Interviewer: The target is a DUF4440 domain-containing protein from unclassified Halobacteriales.

Target sequence: MLTPAACEREIRSLHQFFQAWYHGELPRDRFDRFADALAPSFSRITPEGTVQTRGTVLAGVREEYDRQATKITVQAVQMIDHSNQRALVRYEEQQTPGTDRLSTVLFGPRPDHGESENKGKSERPQPEEPSHKKTEKTTPPPKQERPVWLYLQETSL

Starting minibinder: NKKEKLIKKIEQQEEKMIEYFKYLDSSDSDSSSDDDDDPYGNEVTLEDLIKINKILLKALKKSQ

Co-folded model of the target and the binder:
């Protein structure tokens, strides 16, 4: 479900990641947090009018590890359109030092494991012990449904 | 006048996006299915981008 709260949380969480990443305050394997947020077809248009693919965006952020001391502030987060399948959200990003931008993101639903059939089972369970039904009631629920970034347009302020 | 500059920047970005997506179309020669409202769910089309920019521009002009 693409709710305003979920989208705002994703925007703020990802920008906290960027700040810590640029400061070198995260282990390098935390880059997967960013990579996992972007749809395979993700594209970004820069303030200069360049369209970047997902791979180009990932490479650029990876190279910026521990390269900047900028403070990143997100404000004015506003969902300006939505449906069950899409959320259009606008926000402002300030970097100090740096530039400010108006960011417009299109979110989609995260493809859950909701493929209709699980015909990829590689093996049969082996009933060596009484493996009754799993005790799932102690499994923590998914903490949140993270919307997927489909498109990002940044316009300089 | 800052709002006017922002609107102009957004319009220029739209022109660049249109050129890019037309380039993609020319390299992908299957243009048979034009409006399937959700074939896979996560691909953004040129039509989507144009709609996004209209919504964004409308919101900016309205906020005066």
């Amino acid at each position: 479900m693409l709710t305003p709260a979920a989208c705002e949380r994703e925007i703020r969480s990802l920008h906290q990641f960027f700040q810590a990443w640029y400061h070198g305050e995260l282990p390098r394997d935390r880059f997967d947090r960013f990579a996992d947020a972007l749809a395979p077809s993700f594209s970004r248009i820069t303030p200069e009018g360049t369209v970047q693919t997902r791979g180009t965006v990932l490479a650029g952020v990876r190279e910026e590890y521990d390269r900047q001391a900028t403070k990143i502030t997100v404000q004015a987060v506003q969902m300006i359109d939505h449906s069950n399948q899409r959320a259009l959200v606008r926000y402002e990003e300030q970097q100090t030092p740096g530039t400010d931008r108006l960011s417009t993101v299109l979110f989609g639903p995260r493809p859950d494991h909701g493929e209709s059939e699980n015909k990829g089972k590689s093996e049969r369970p082996q009933p060596e012990e009484p493996s009754h039904k799993k005790t799932e009631k102690t499994t923590p629920p998914p903490k949140q449904e993270r919307p997927v970034w489909l498109y990002l347009q940044e316009t300089s302020l | 006048n800052k709002k006017e500059k922002l609107i102009k920047k957004i319009e220029q970005q739209e022109e660049k996006m249109i050129e890019y997506f037309k380039y993609l179309d020319s390299s992908d020669s299957d243009s048979s299915s034009d409006d399937d409202d959700d074939p896979y769910g996560n691909e953004v089309t040129l039509e989507d981008l144009i709609k996004i920019n209209k919504i964004l521009l409308k919101a900016l002009k309205k906020s005066q």

Designer: All structures and binding effects here are computed, and none has been checked by experiment.

Interviewer: The first step swaps Ser63Glu on the binder's second helix, where serine makes no lasting target contact. What happens?

Designer: Predicted affinity rises. Glu63 forms a salt bridge with target Arg90, probably because it has the reach and negative charge that serine lacks. This design becomes the parent for further swaps.

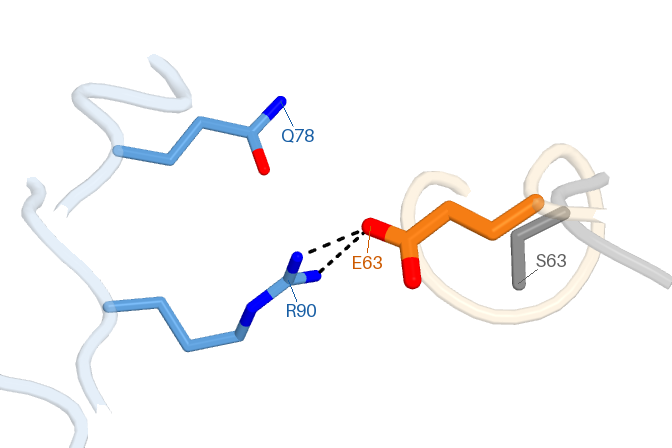
Ser63Glu beside target Gln78 and Arg90, with the old side chain gray, the new one orange and target residues blue. Each close-up shows one of several predicted models, with close polar atoms joined by dashes; some don't hold up in repeat predictions, and the text doesn't count them.

Interviewer: And Asn42Met, in the binder's loop, where asparagine grazes target Ser41 and Arg86?

Designer: It is predicted to be tolerated. Methionine rests against target Leu150 without a clear benefit, so the parent stays.

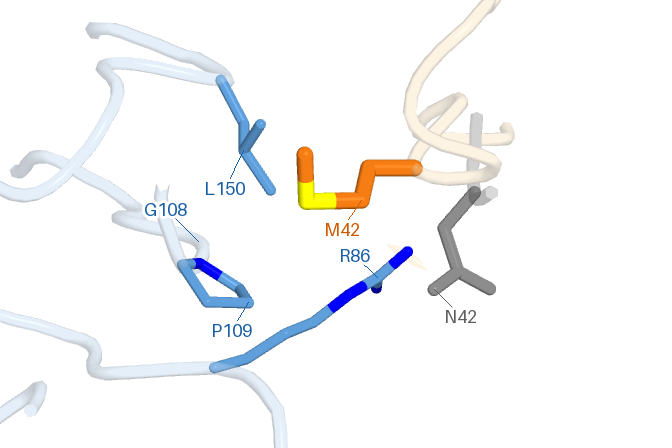
Asn42Met with target Arg86, Pro109 and Leu150.

Interviewer: Next come Lys16Phe and Leu60Phe. The first-helix lysine meets target Gly49 and hydrogen-bonds to the Glu48 backbone, while the second-helix leucine brushes target Arg90 and Leu102.

Designer: The pair scores far below the parent, and the binder cannot be placed reliably. Bulky rings may fit poorly, but neither swap can be blamed alone.

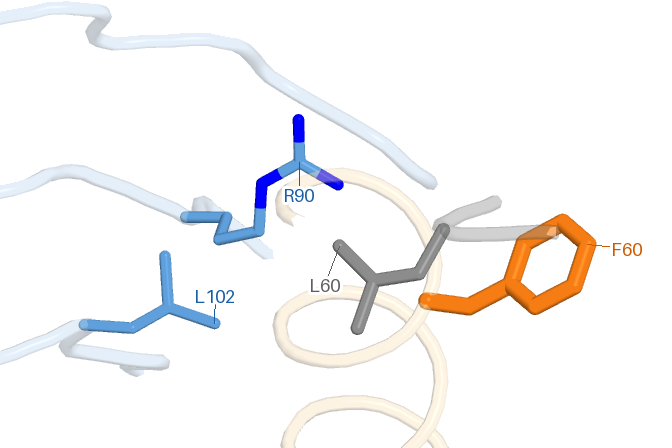
Leu60Phe overlaid on the parent's pose, near target Arg90 and Leu102.

Interviewer: What about Tyr20Leu with Leu49Asp? The first-helix tyrosine lies against target Val51, and the second-helix leucine against target Tyr151.

Designer: Predicted affinity falls sharply, and no dependable binding arrangement emerges. Burying aspartate's charge against an aromatic ring could be costly, though losing the tyrosine may also matter.

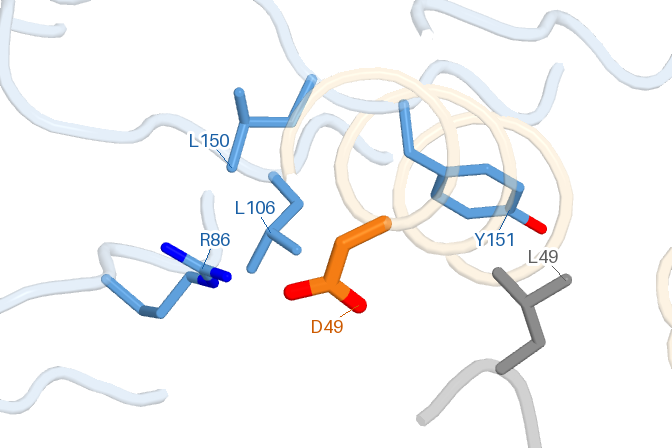
Leu49Asp overlaid on the parent's pose, near target Leu106, Leu150 and Tyr151.

Interviewer: Asn53Gln lengthens a second-helix side chain that hydrogen-bonds to target Gln153.

Designer: It scores about level with the parent and is not kept. Glutamine bonds to both target Gln153 and Tyr151, and binder Met17 gains contact with that tyrosine, yet these additions bring no clear advantage.

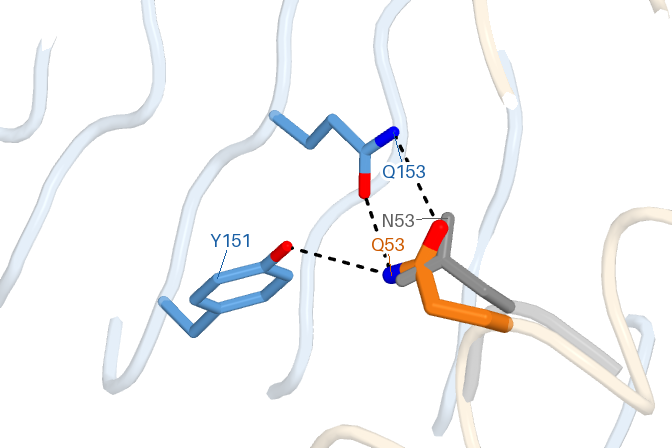
Asn53Gln with target Tyr151 and Gln153.

Interviewer: Suppose Asn53Ala removes that amide, alongside Pro39Met, where the loop proline skims target Pro111?

Designer: The predicted effect is negative. The binder sits differently, with alanine against target Ile45 and methionine finding no stable partner. The missing hydrogen bond or a looser loop could be responsible.

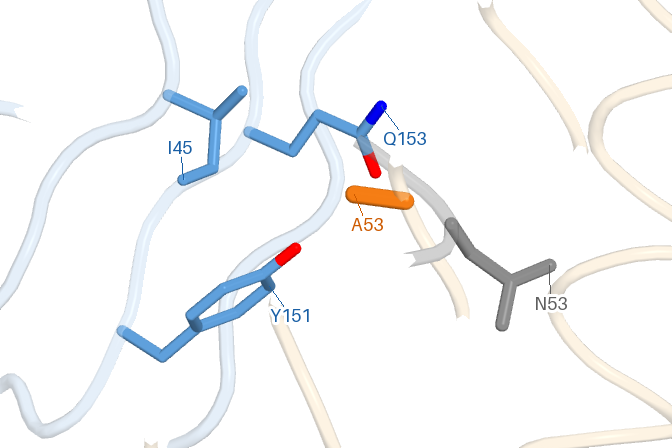
Asn53Ala with the parent overlaid on the new pose, near target Ile45, Tyr151 and Gln153.

Interviewer: How about Val44Met with Leu49Pro? The loop valine touches target Leu150, and the leucine target Tyr151.

Designer: They are predicted to be damaging together. Methionine reaches target Tyr151, which proline hardly meets. Binder Ala59 gains target Ile80, but contacts with target Ser156, Pro111 and Leu106 are lost. Proline may unsettle the helix, although its effect is not isolated.

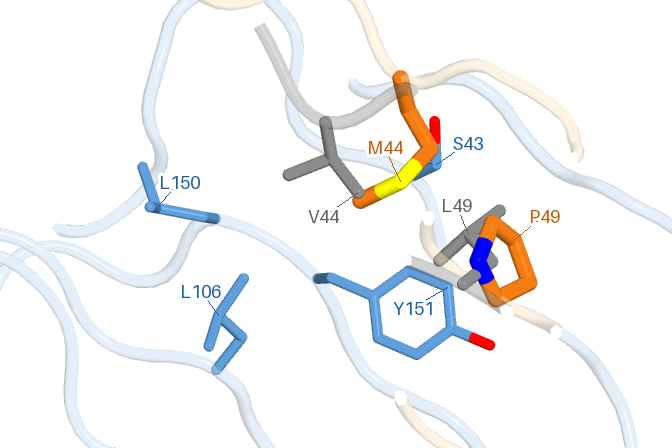
Val44Met and Leu49Pro with target Leu106, Leu150 and Tyr151.

Interviewer: Now Lys9Ile with Lys16Ser, both on the first helix. Lys9 lies on target Thr155 and hydrogen-bonds to target Ser156, while Lys16 meets target Glu48 and Gly49.

Designer: Predicted affinity falls steeply, leaving no trustworthy placement. Lost hydrogen bonds are a plausible cause. Both steps that alter binder Lys16 fare badly, but each includes another swap.

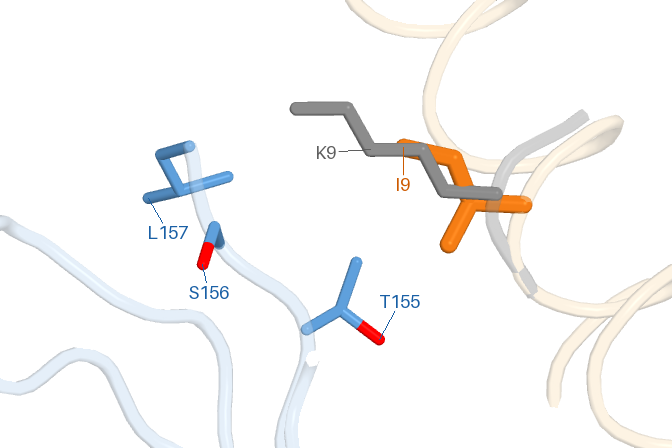
Lys9Ile with target Thr155, Ser156 and Leu157.

Interviewer: What if Tyr20Leu joins Asn53Gln, changing the residues that contact target Val51 and Gln153?

Designer: That scores below the parent. Leucine still touches target Val51, and glutamine bonds to target Tyr151 and Gln153. Since Asn53Gln alone is neutral on this parent, Tyr20Leu is the likely cause, perhaps because a broad ring covers the valine better.

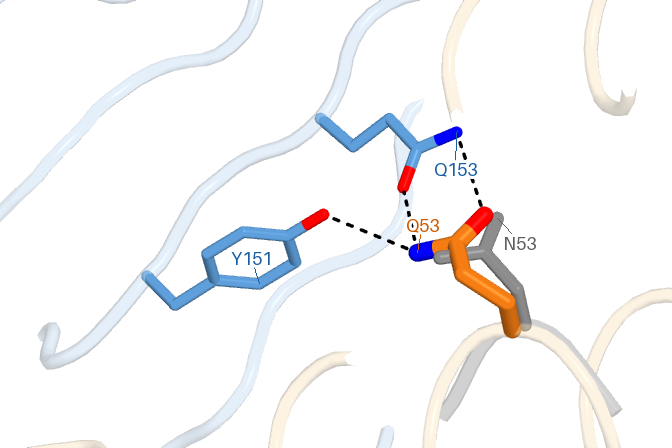
Asn53Gln beside target Tyr151 and Gln153.

Interviewer: And Pro39Leu alone, at the loop's light contact with target Pro111?

Designer: Predicted affinity is about unchanged, and the parent stands. Leucine finds no lasting partner. Binder Val44 gains target Tyr151 while binder Lys9 loses a bond to target Ser156, possibly an even trade.

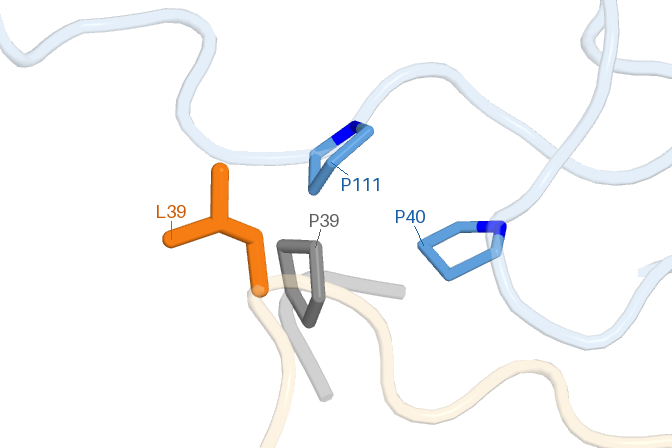
Pro39Leu with target Pro40 and Pro111.

Interviewer: Tyr40His replaces a loop ring resting on target Ala39, Pro40, Pro111 and Val148.

Designer: The swap is predicted to be tolerated, but is not carried forward. Histidine holds none of those contacts, while binder Met17 gains target Tyr151. The loop ring apparently contributes little.

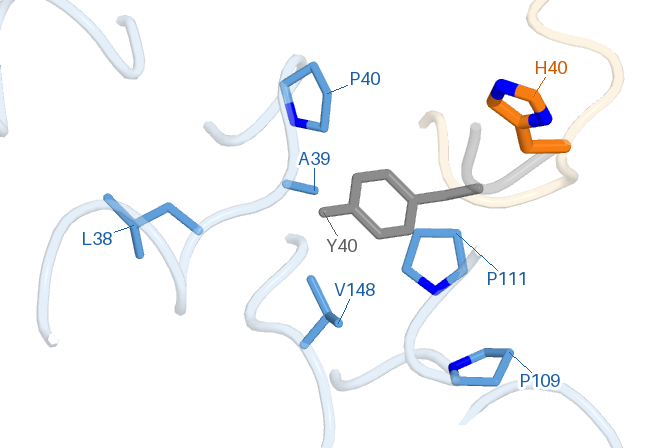
Tyr40His with target Ala39, Pro40, Pro111 and Val148.

Interviewer: Next are Leu49Ile and Ile52Met, on the second helix. Both old residues touch target Tyr151, and Ile52 also meets target Leu88 and Leu106.

Designer: The pair is predicted to be strongly advantageous and becomes the parent. Those contacts persist, and Met52 adds target Thr104 and Gln153. Binder Met17 gains target Val51 and Tyr151, binder Lys16 trades target Glu48 and Gly49 for Ile45, and binder Gln13 loses its bond to target Gln153. Flexible methionine may fit this largely hydrophobic sheet more closely, but the credit belongs to both swaps together.

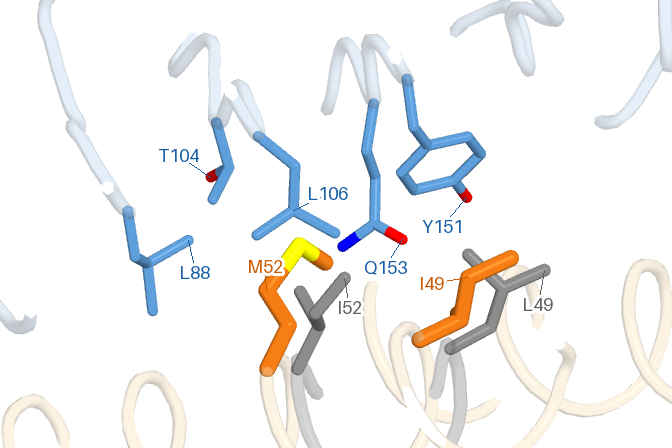
Leu49Ile and Ile52Met with target Leu88, Thr104, Leu106, Tyr151 and Gln153.

Interviewer: What of Asp48Glu with Ala59Ser, on the same helix? The aspartate forms a salt bridge with target Arg86, and the alanine grazes target Arg90.

Designer: The predicted effect is neutral, so neither is kept. Glutamate preserves the bridge, and serine touches target Ile80 and bonds to Arg90. Gains and losses elsewhere may cancel out.

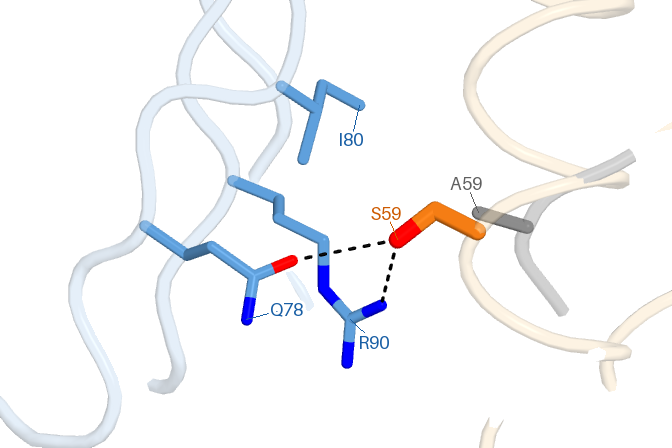
Ala59Ser with target Gln78, Ile80 and Arg90.

Interviewer: How does Asn53Gln fare on this parent, where asparagine still bonds to target Gln153?

Designer: Here predicted affinity falls. Glutamine keeps that bond, but despite gains elsewhere, binder Lys16, Val44 and Met52 lose target Ile45, Tyr151 and Leu106, respectively. Given its earlier neutrality, the longer side chain may fit less well beside binder Ile49 and Met52.

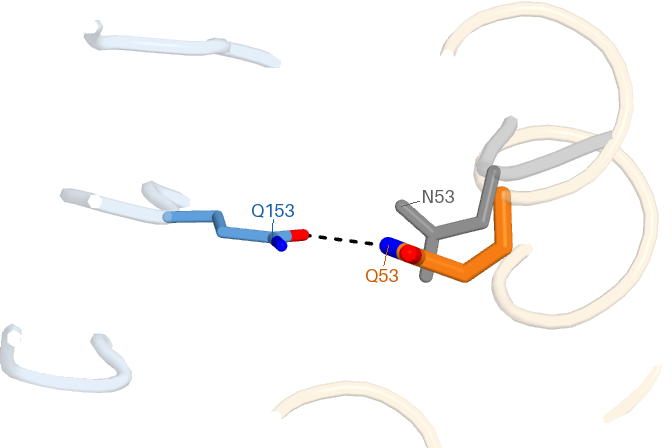
Asn53Gln with target Gln153.

Interviewer: And Thr45Ser, at a loop position without a regular target partner?

Designer: It scores much like the parent, which stays. Serine also makes no lasting contact, so the methyl group seems dispensable.

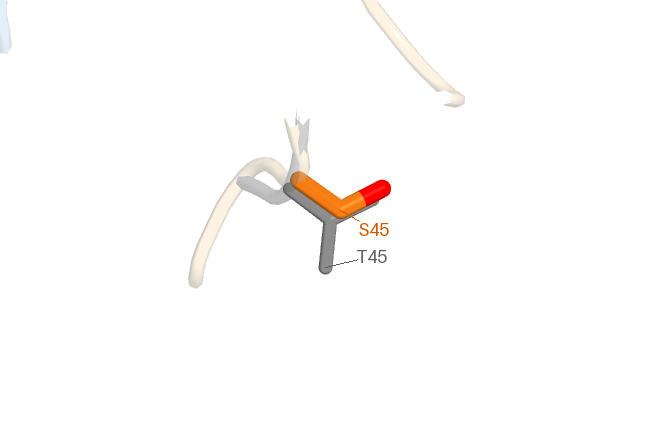
Thr45Ser, with no target residue near enough to show.

Interviewer: Ile49Arg puts a charge where isoleucine lies against target Tyr151.

Designer: The predicted effect is strongly negative. Arginine keeps that contact and bonds to target Ser43, but binder Lys9 and Gln13 lose their packing against target Thr155, and Lys9 loses a bond to target Ser156. Accommodating the long, charged side chain may displace the first helix, outweighing new contacts elsewhere.

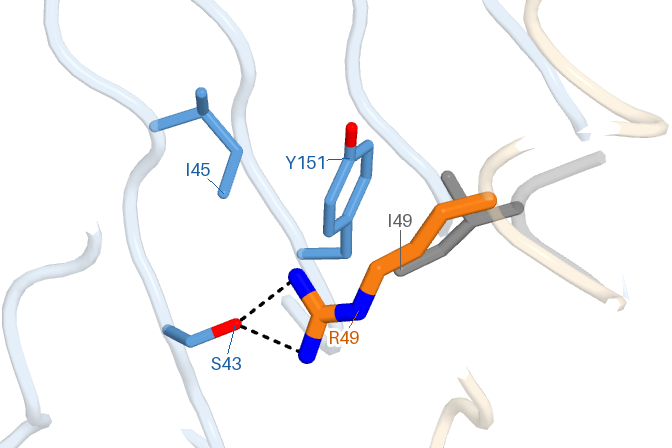
Ile49Arg with target Ser43, Ile45 and Tyr151.

Interviewer: What about Lys2Arg in the first helix and Asp34Ser in the loop? Neither old residue consistently touches the target.

Designer: They are predicted to be tolerated, leaving the parent in place. The new residues don't engage the target either, which probably explains it.

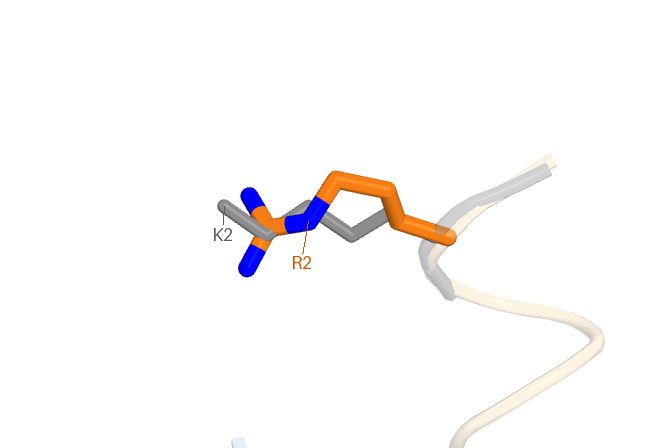
Lys2Arg, with no target residue near enough to show.

Interviewer: And Met17Phe with Glu43Tyr? The first-helix methionine touches target Ile45, Val51 and Tyr151, and the loop glutamate's backbone bonds to target Arg86.

Designer: The pair scores below the parent. Those contacts survive, but binder Asp48 loses its bridge to target Arg86, and binder Lys16 shifts from target Ile45 to Gly49. Either the rigid phenylalanine or the lost negative charge could be at fault.

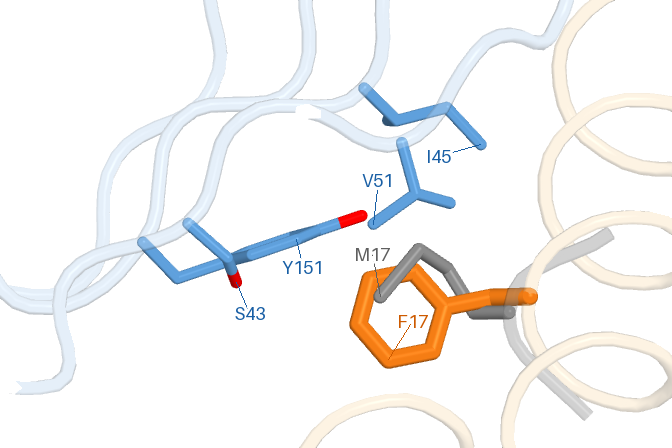
Met17Phe with target Ile45, Val51 and Tyr151.

Interviewer: Which design is best overall?

Designer: The one carrying Leu49Ile, Ile52Met and Ser63Glu scores far above the start, with a confidently modeled interface.

Its sequence: NKKEKLIKKIEQQEEKMIEYFKYLDSSDSDSSSDDDDDPYGNEVTLEDIIKMNKILLKALKKEQ

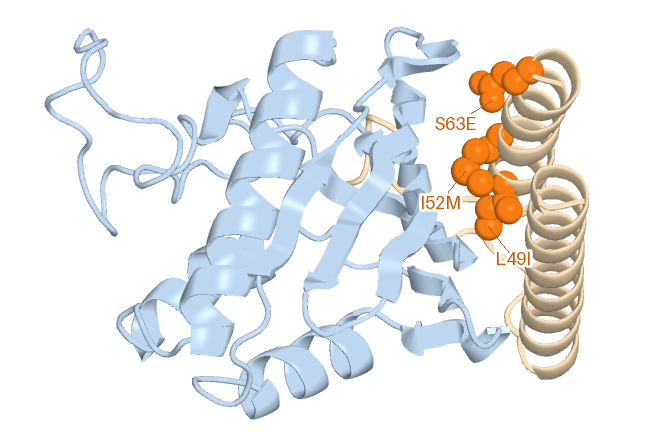
The final complex, with the target pale blue, the binder pale orange and the changed side chains as orange spheres.

Interviewer: What does this target want from a binder?

Designer: The predictions favor hydrophobic side chains fitted to its sheet: binder Ile49 and Met52 around target Tyr151, with Met17 and an aromatic Tyr20 over target Val51. Binder Leu6, Ile10, Ile55 and Leu56 extend that surface, though no step varies them.

Polar contacts complete the interface. Binder Lys9 and Gln13 hydrogen-bond along the strand around target Thr155, the short amide of binder Asn53 meets target Gln153, and acidic binder residues 48 and 63 pair with target Arg86 and Arg90.

The predictions argue against charge at binder position 49, leucine at 20, and glutamine at 53 once Ile49 and Met52 are present. Paired swaps also suggest caution with proline at 49, phenylalanine at 17, and replacing Lys9 or Lys16. Single swaps in the loop make little predicted difference, and an added contact does not by itself raise predicted affinity.